The target was plastocyanin A/B from Petroselinum crispum: AEVKLGSDDGGLVFSPSSFTVAAGEKITFKNNAGFPHNIVFDEDEVPAGVNAEKISQPEYLNGAGETYEVTLTEKGTYKFYCEPHAGAGMKGEVTVN

The starting antibody Fv, numbered sequentially along each chain, was: VH: QVQLVQSGAEVKKPGASVKVSCKASGYTFLHSHIHWVRQAPGQGLEWMGYIELIVDFGKYAQNFQDRVTMTRDTSISTAYMELSRLRSDDTAVYYCAREDYPKTNYAMDYWGQGTTVTVSS VL: DIVMSQSPSSLSASVGDRVTITCKSSQSLYRKHRKKNSLAWYQQKPGKSPKLLIYWADSLQSGVPDRFSGSGSGTDFTLTISSLQPEDFATYYCQQYYDGSTFGQGTKLEIK

Computed backbone of the complex, before any changes:
Amino acid sequence: AEVKLGSDDGGLVFSPSSFTVAAGEKITFKNNAGFPHNIVFDEDEVPAGVNAEKISQPEYLNGAGETYEVTLTEKGTYKFYCEPHAGAGMKGEVTVN
Amino acid sequence: QVQLVQSGAEVKKPGASVKVSCKASGYTFLHSHIHWVRQAPGQGLEWMGYIELIVDFGKYAQNFQDRVTMTRDTSISTAYMELSRLRSDDTAVYYCAREDYPKTNYAMDYWGQGTTVTVSS
Amino acid sequence: DIVMSQSPSSLSASVGDRVTITCKSSQSLYRKHRKKNSLAWYQQKPGKSPKLLIYWADSLQSGVPDRFSGSGSGTDFTLTISSLQPEDFATYYCQQYYDGSTFGQGTKLEIK
Repeated sequence: AEVKLGSDDGGLVFSPSSFTVAAGEKITFKNNAGFPHNIVFDEDEVPAGVNAEKISQPEYLNGAGETYEVTLTEKGTYKFYCEPHAGAGMKGEVTVN
Repeated sequence: QVQLVQSGAEVKKPGASVKVSCKASGYTFLHSHIHWVRQAPGQGLEWMGYIELIVDFGKYAQNFQDRVTMTRDTSISTAYMELSRLRSDDTAVYYCAREDYPKTNYAMDYWGQGTTVTVSS
Repeated sequence: DIVMSQSPSSLSASVGDRVTITCKSSQSLYRKHRKKNSLAWYQQKPGKSPKLLIYWADSLQSGVPDRFSGSGSGTDFTLTISSLQPEDFATYYCQQYYDGSTFGQGTKLEIK
């Protein structure tokens, strides 16, 4: 699954902002518009036993085309956000089935 | 040579509004937030809020929620703070400050020179 | 809203002294994903804009002399000046940036 960081017109969003993957399926977050973004999983909004710190990418993706890849194995819903842009609504969720 | 240059001093009557400008140069404007902080004479620093520059979004301190508006014009790298329904205890120096979140960690690393706003009857 | 309390409100010291200023928050400022505290220290001289000294509680801003250091975690933080210089007489503020922002009330450092 691929998730764009920023819409094609430069909006502060994950695209898609809500999606489903199979356990172990690769998720690729890709900086689309070239504004700095990161991906932080909310420690209170991940399945029990998941270490949100280990699956997060707090270091910025600064350039268009830069990527962060992660695989999620515990079933459930994971909420994440872009730290500098969460106030403006840059948040998302992924469901692992 | 990051610079934040603010508009000049203002004298206002109670009930009026004031709009302070903050022109940024020497860095990538859109990769930052602009904060507004004021300081009444002889007093400490009081955070008023910040503005996101890519989209029209601001987060304001609770004490200012109903009186402050923060805007920007990205074509001229300028942020604005407008405070309405002024009263005498709004007399202060008003600062803008840069938060360069990709490089400097969410702290306010460069500040404007300040704008003195005096509210008197 | 997070309340920041500084101590002392004022302090007299001599050149060469070691000075400590403390700051306490009403809740933890620790960010697990960063392993850092959302706390900064600023210096302000009369008539001048504040100057950033320390961010993430213990990281020294570029261009700030290494006699300045920050420490602490959670709710309790300290700014230390290891050997006070004449140019260090100023007012010092802590700031939380965990949720919105709040400054401490300030500590005025005066020459003895």

Every structure, gain, loss and tie described here was computed rather than measured.

## Trial 1: VL Arg34

VL Arg34 to Tyr, placed in the starting design (the initial reference), seemed strongly unfavorable to predicted binding. Arginine had formed a salt bridge with target Glu83, whereas the mutant could not be placed reliably on the target. A neutral ring was presumably a poor substitute for that positive charge.

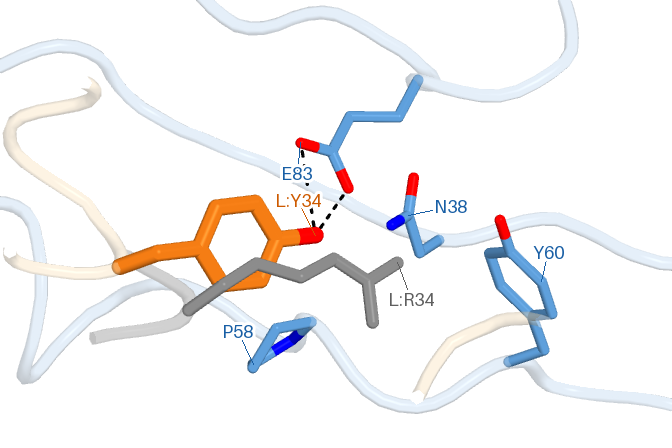
VL Arg34 (gray) to Tyr (orange), with target Asn38, Pro58, Tyr60 and Glu83 in blue. Dashes in these pictures mark polar contacts in a single prediction; the text follows the consensus of the predictions, so the two can differ.

## Trial 2: VL Ser38

When VL Ser38 to Ala was introduced into the reference, modelled binding was essentially unchanged. Neither residue made lasting contact with the target, which probably made the hydroxyl dispensable. The mutation was not kept.

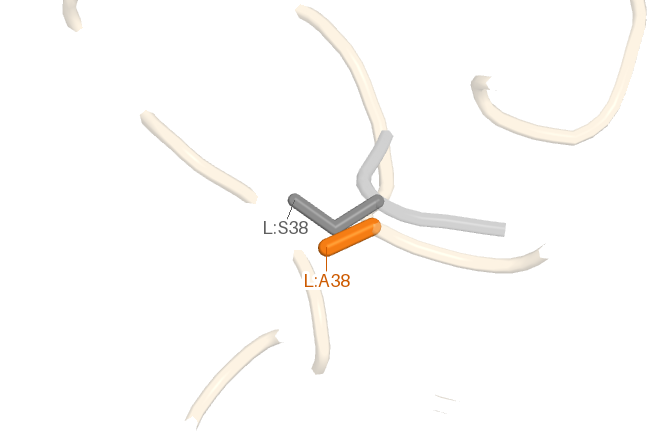
VL Ser38 to Ala, with no target residue near enough to draw.

## Trial 3: VH His31

For VH His31 to Glu, the predicted call was far worse than the reference. Histidine had rested against target Pro36, and glutamate gave no convincing complex. A carboxylate may have been costly to desolvate beside that nonpolar ring.

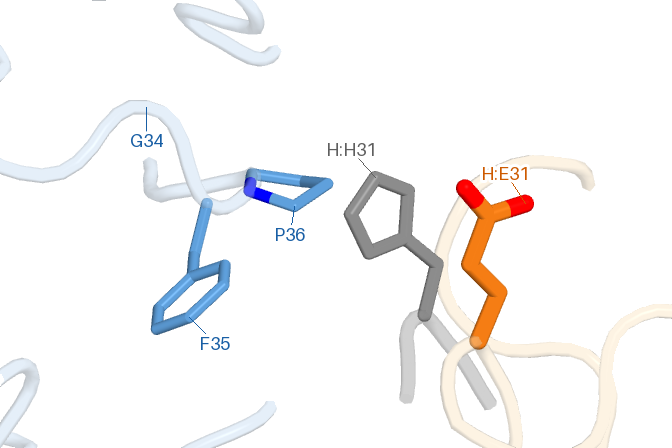
VH His31 to Glu, with target Gly34, Phe35 and Pro36.

## Trial 4: VH Ile54

With VH Ile54 to Ala in place, the binder was predicted to underperform the reference. Isoleucine had touched target Leu12 and Phe35, but alanine reached only Phe35, suggesting an underfilled hydrophobic patch. Hydrogen bonds from VH Tyr106 and VL His33 also shifted from target side chains to backbone.

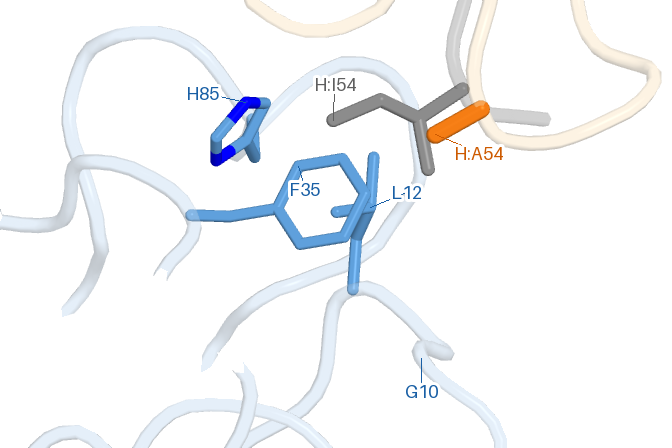
VH Ile54 to Ala, with target Leu12 and Phe35.

## Trial 5: VL Arg34

VL Arg34 to Lys looked highly unfavorable to the reference's computed binding. No dependable binding mode emerged, although the charge was preserved. The salt bridge to target Glu83 may therefore have needed arginine's reach and its flat guanidinium group, which can engage both carboxylate oxygens.

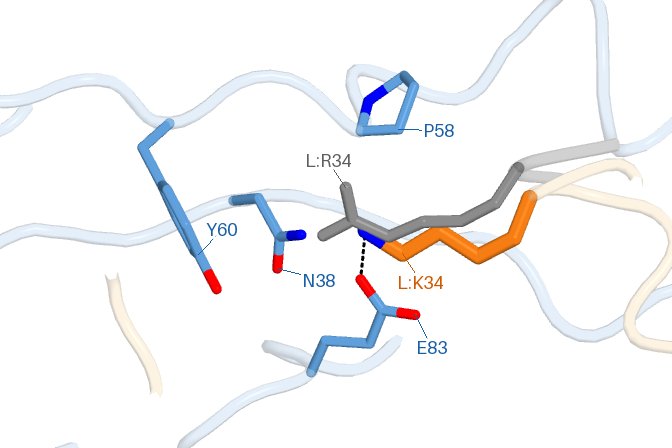
VL Arg34 to Lys, with target Pro58, Tyr60 and Glu83.

## Trial 6: VH Ile54

Introducing VH Ile54 to Leu left predicted binding about level with the reference, and isoleucine stayed. Leucine covered both target Leu12 and Phe35. VH Tyr106 rearranged its hydrogen bonds just as it had with alanine, so missing hydrophobic bulk seemed a likelier explanation for alanine's penalty.

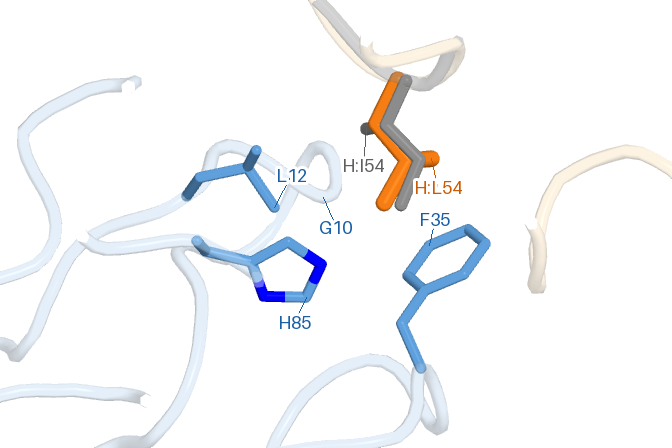
VH Ile54 to Leu, with target Leu12 and Phe35.

## Trial 7: VH Glu52

The computed call on VH Glu52 to Val was no real difference, so the reference stood. Glutamate had leaned on target Leu12, while valine only grazed Leu12, Pro84 and His85. A new contact between VH Tyr101 and target Phe35 may have compensated, and the charge appeared unnecessary.

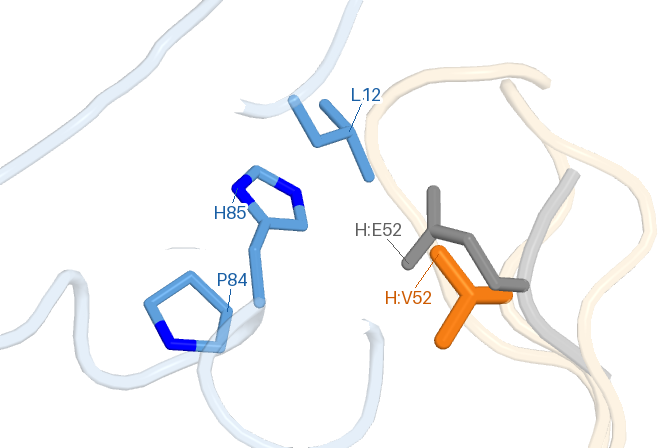
VH Glu52 to Val, with target Leu12, Pro84 and His85.

## Trial 8: VH Tyr101

Carrying VH Tyr101 to Thr, the modelled binder fell far short of the reference. Tyrosine had packed against target Tyr60, Pro84 and His85 and hydrogen-bonded to His85. The mutant's position on the target was uncertain, plausibly because threonine was too short to span that surface.

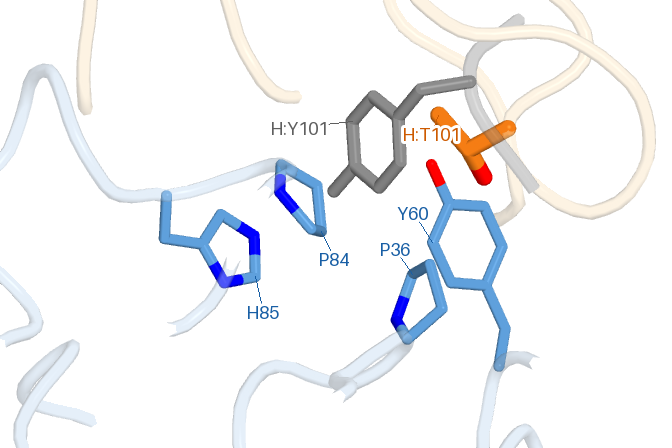
VH Tyr101 to Thr, with target Tyr60, Pro84 and His85.

## Trial 9: VL Lys32

VL Lys32 to Ser, placed in the reference, seemed unfavorable to predicted binding. Lysine had only brushed target Glu43 and Glu53, whereas serine hydrogen-bonded to Glu43, and VH Thr104 picked up target Tyr60. Positive charge near two glutamates may have been worth more than those added contacts.

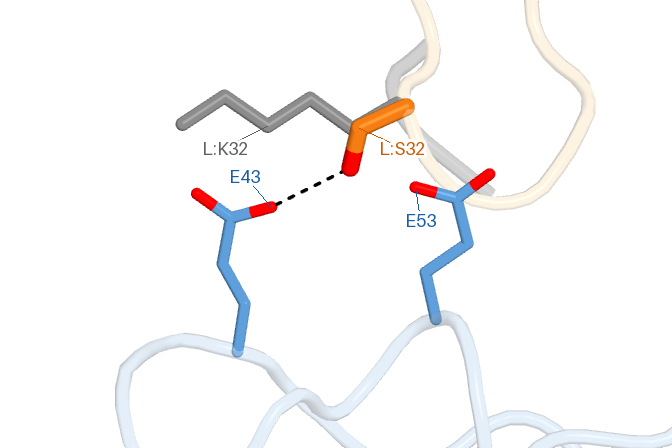
VL Lys32 to Ser, with target Glu43 and Glu53.

## Trial 10: VH Glu52

When VH Glu52 to Trp entered the reference, computed binding was greatly weakened. Glutamate had fitted against target Leu12, but tryptophan yielded no trustworthy complex. Since valine was tolerated, excess bulk was a more plausible cause than lost charge.

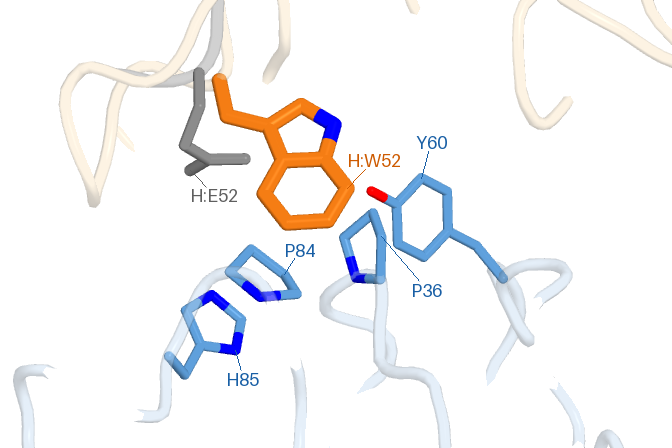
VH Glu52 to Trp, with the old binder overlaid on the new pose near target Pro36, Tyr60, Pro84 and His85.

## Trial 11: VH Tyr106

For VH Tyr106 to Phe, the predicted call was much worse than the reference. Tyrosine had hydrogen-bonded to target Tyr60 and Glu83 while lying against Glu83 and Pro84. The hydroxyl apparently mattered in this background, but the mutant complex was too uncertain to show why.

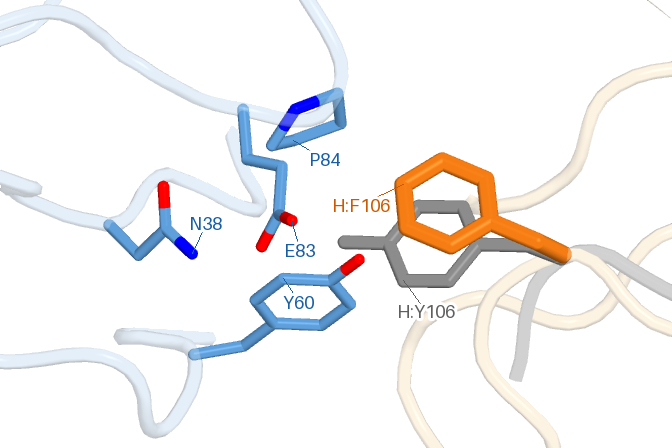
VH Tyr106 to Phe, with target Tyr60, Glu83 and Pro84.

## Trial 12: VH Pro102

With VH Pro102 to Met in place, the binder was expected to trail the reference badly. Proline had sat against target Pro36, and methionine left no well-defined binding mode. Its longer side chain may have crowded this part of CDR-H3.

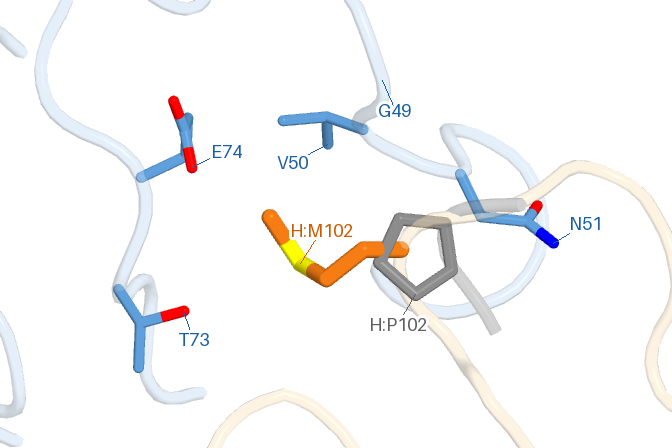
VH Pro102 to Met, with the old binder overlaid on the new pose near target Val50, Asn51, Thr73 and Glu74.

## Trial 13: VH Pro102 and VL Lys32

VH Pro102 to Ala together with VL Lys32 to Gly appeared unfavorable to modelled binding, leaving the starting design as the reference. Alanine kept the contact with target Pro36, while glycine lost lysine's faint touch on target Glu43 and only skimmed Glu53. Among other shifts, VH Tyr106 lost its hydrogen bond to target Glu83. Neither mutation could be blamed separately.

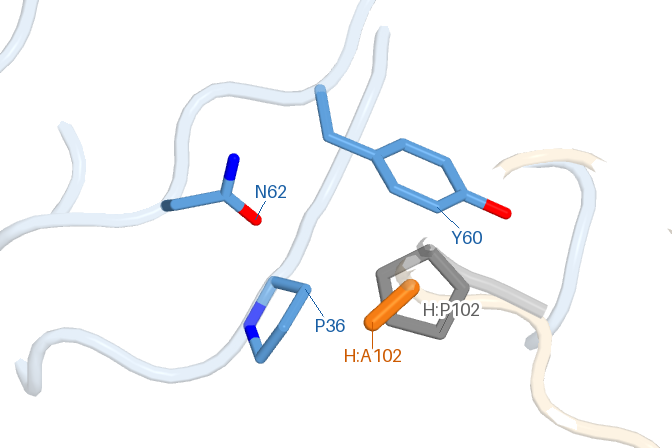
VH Pro102 to Ala, with target Pro36, Tyr60 and Asn62.

## Trial 14: VH His31 and VH Pro102

When VH His31 to Val and VH Pro102 to Ala were introduced, predicted binding improved, and the pair joined the reference. Valine took over histidine's contact with target Pro36, while alanine left Pro36 and just reached target Tyr60. VH Thr104 replaced VH Tyr101 in packing against Tyr60, and VL Arg34 gained a hydrogen bond to the target's Pro58 backbone. CDR-H3 may have settled more favorably, though neither mutation was tested alone.

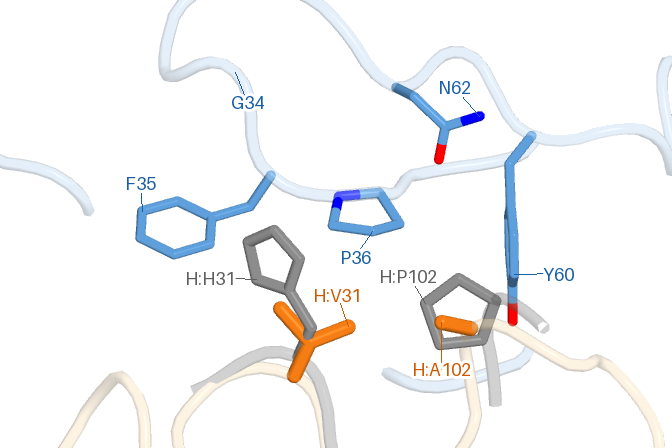
VH His31 to Val and VH Pro102 to Ala, with target Phe35, Pro36 and Tyr60.

## Trial 15: VH Leu30 and VL Lys32

The computed call on VH Leu30 to Thr plus VL Lys32 to Arg was worse than the new reference. Threonine gave up leucine's light touch on target Phe35, while arginine preserved the salt bridge that lysine now made with target Glu43. VH Ile54 also slid from target Phe35 to Gly34, and VH Tyr106 lost its hydrogen bond to target Glu83. Those losses may have contributed, but could not be assigned to either mutation.

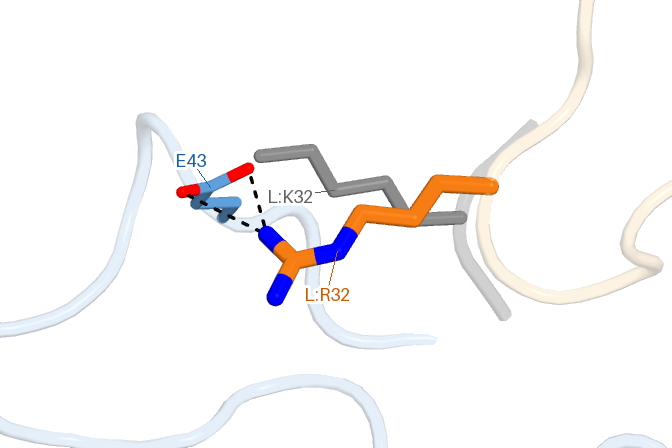
VL Lys32 to Arg, with target Glu43.

## Trial 16: VH Tyr106

VH Tyr106 to Phe, placed in the updated reference, seemed favorable to predicted binding and was kept. The ring stayed against target Glu83 and Pro84 without the hydrogen bonds to Tyr60 and Glu83, and VL Arg34 lost its bond to target Pro58. These contacts did not explain the gain. The reversal from trial 11 suggested that VH Val31 and Ala102, singly or together, had changed the hydroxyl's value.

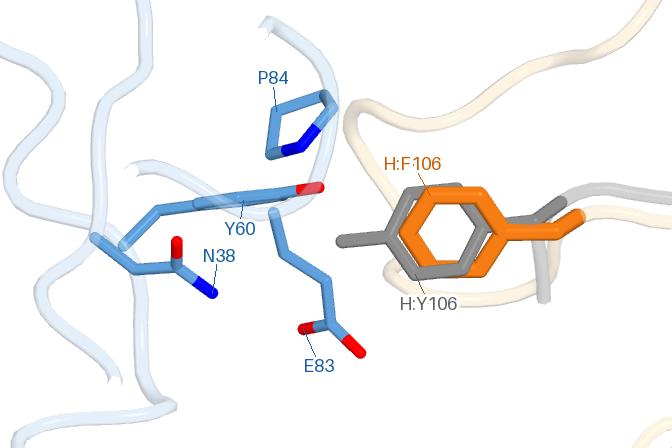
VH Tyr106 to Phe, with target Asn38, Tyr60, Glu83 and Pro84.

## Trial 17: VL Lys32

When VL Lys32 to Gly was introduced into the reference, modelled binding was probably weakened, so lysine stayed. It had lain against target Glu43, whereas glycine scarcely reached Glu43 or Glu53. As with serine, lost charge may have outweighed the packing gained elsewhere.

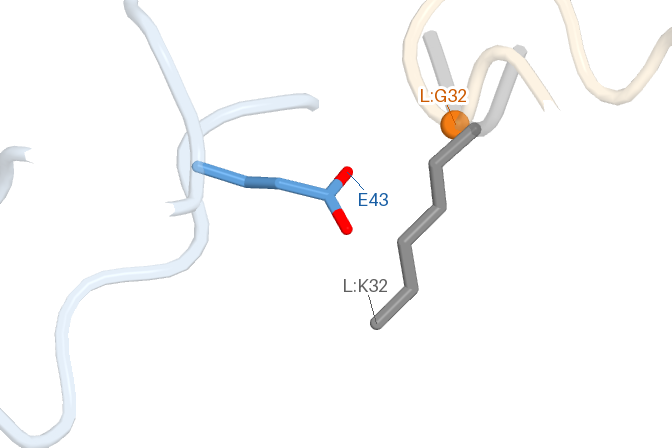
VL Lys32 to Gly, with target Glu43.

## Trial 18: VH Thr104

With VH Thr104 to Leu in place, the binder was predicted to outbind the reference, and the mutation was kept. Both residues contacted target Tyr60, but leucine's larger nonpolar surface probably suited the ring better. VL Arg34 regained its hydrogen bond to the target's Pro58 backbone, while VH Val31 left target Pro36.

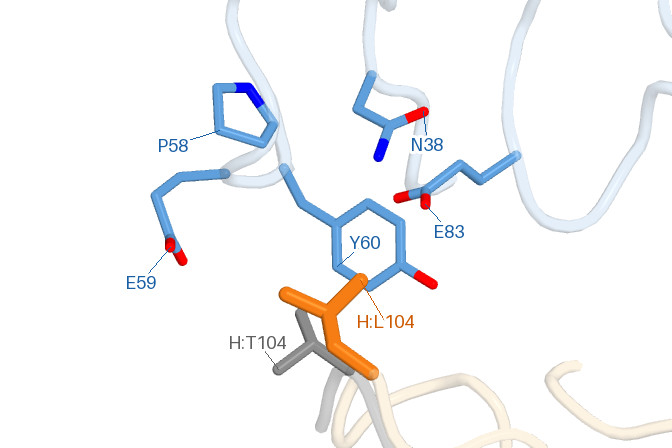
VH Thr104 to Leu, with target Pro58, Glu59 and Tyr60.

## What the predictions favored

The best design combined VH His31 to Val, Pro102 to Ala, Thr104 to Leu and Tyr106 to Phe. It was predicted to bind far better than the start, with a confidently modelled interface.

Its sequence was: VH: QVQLVQSGAEVKKPGASVKVSCKASGYTFLVSHIHWVRQAPGQGLEWMGYIELIVDFGKYAQNFQDRVTMTRDTSISTAYMELSRLRSDDTAVYYCAREDYAKLNFAMDYWGQGTTVTVSS VL: DIVMSQSPSSLSASVGDRVTITCKSSQSLYRKHRKKNSLAWYQQKPGKSPKLLIYWADSLQSGVPDRFSGSGSGTDFTLTISSLQPEDFATYYCQQYYDGSTFGQGTKLEIK

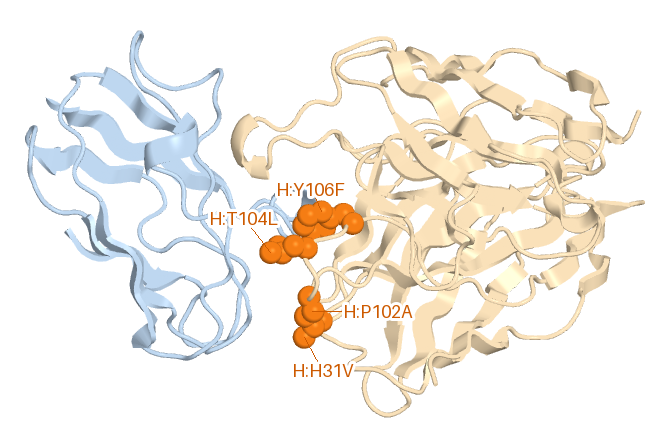
The final complex, with the target pale blue, the binder pale orange and side chains differing from the start as orange spheres.

Facing the target's acidic residues, the predictions favored a basic CDR-L1. VL Arg34 formed a salt bridge with target Glu83, and neither lysine nor tyrosine could replace it. VL His33 also hydrogen-bonded to Glu83, VL Lys35 paired with target Glu53, and VL Lys32 seemed best left positive beside target Glu43.

Elsewhere they favored well-sized, largely nonpolar side chains: isoleucine or leucine at VH 54 for target Leu12 and Phe35, VH Tyr101 for target Pro84 and His85, and VH Leu104 for target Tyr60. VH Val31 and Ala102 helped as a pair. An aromatic ring at VH 106 covered target Glu83 and Pro84, with phenylalanine preferred only once that pair was present.

The predictions argued against glutamate at VH 31, tryptophan at VH 52, methionine at VH 102 and small residues at VH 54 or 101. They also supported retesting a rejected mutation after its surroundings had changed.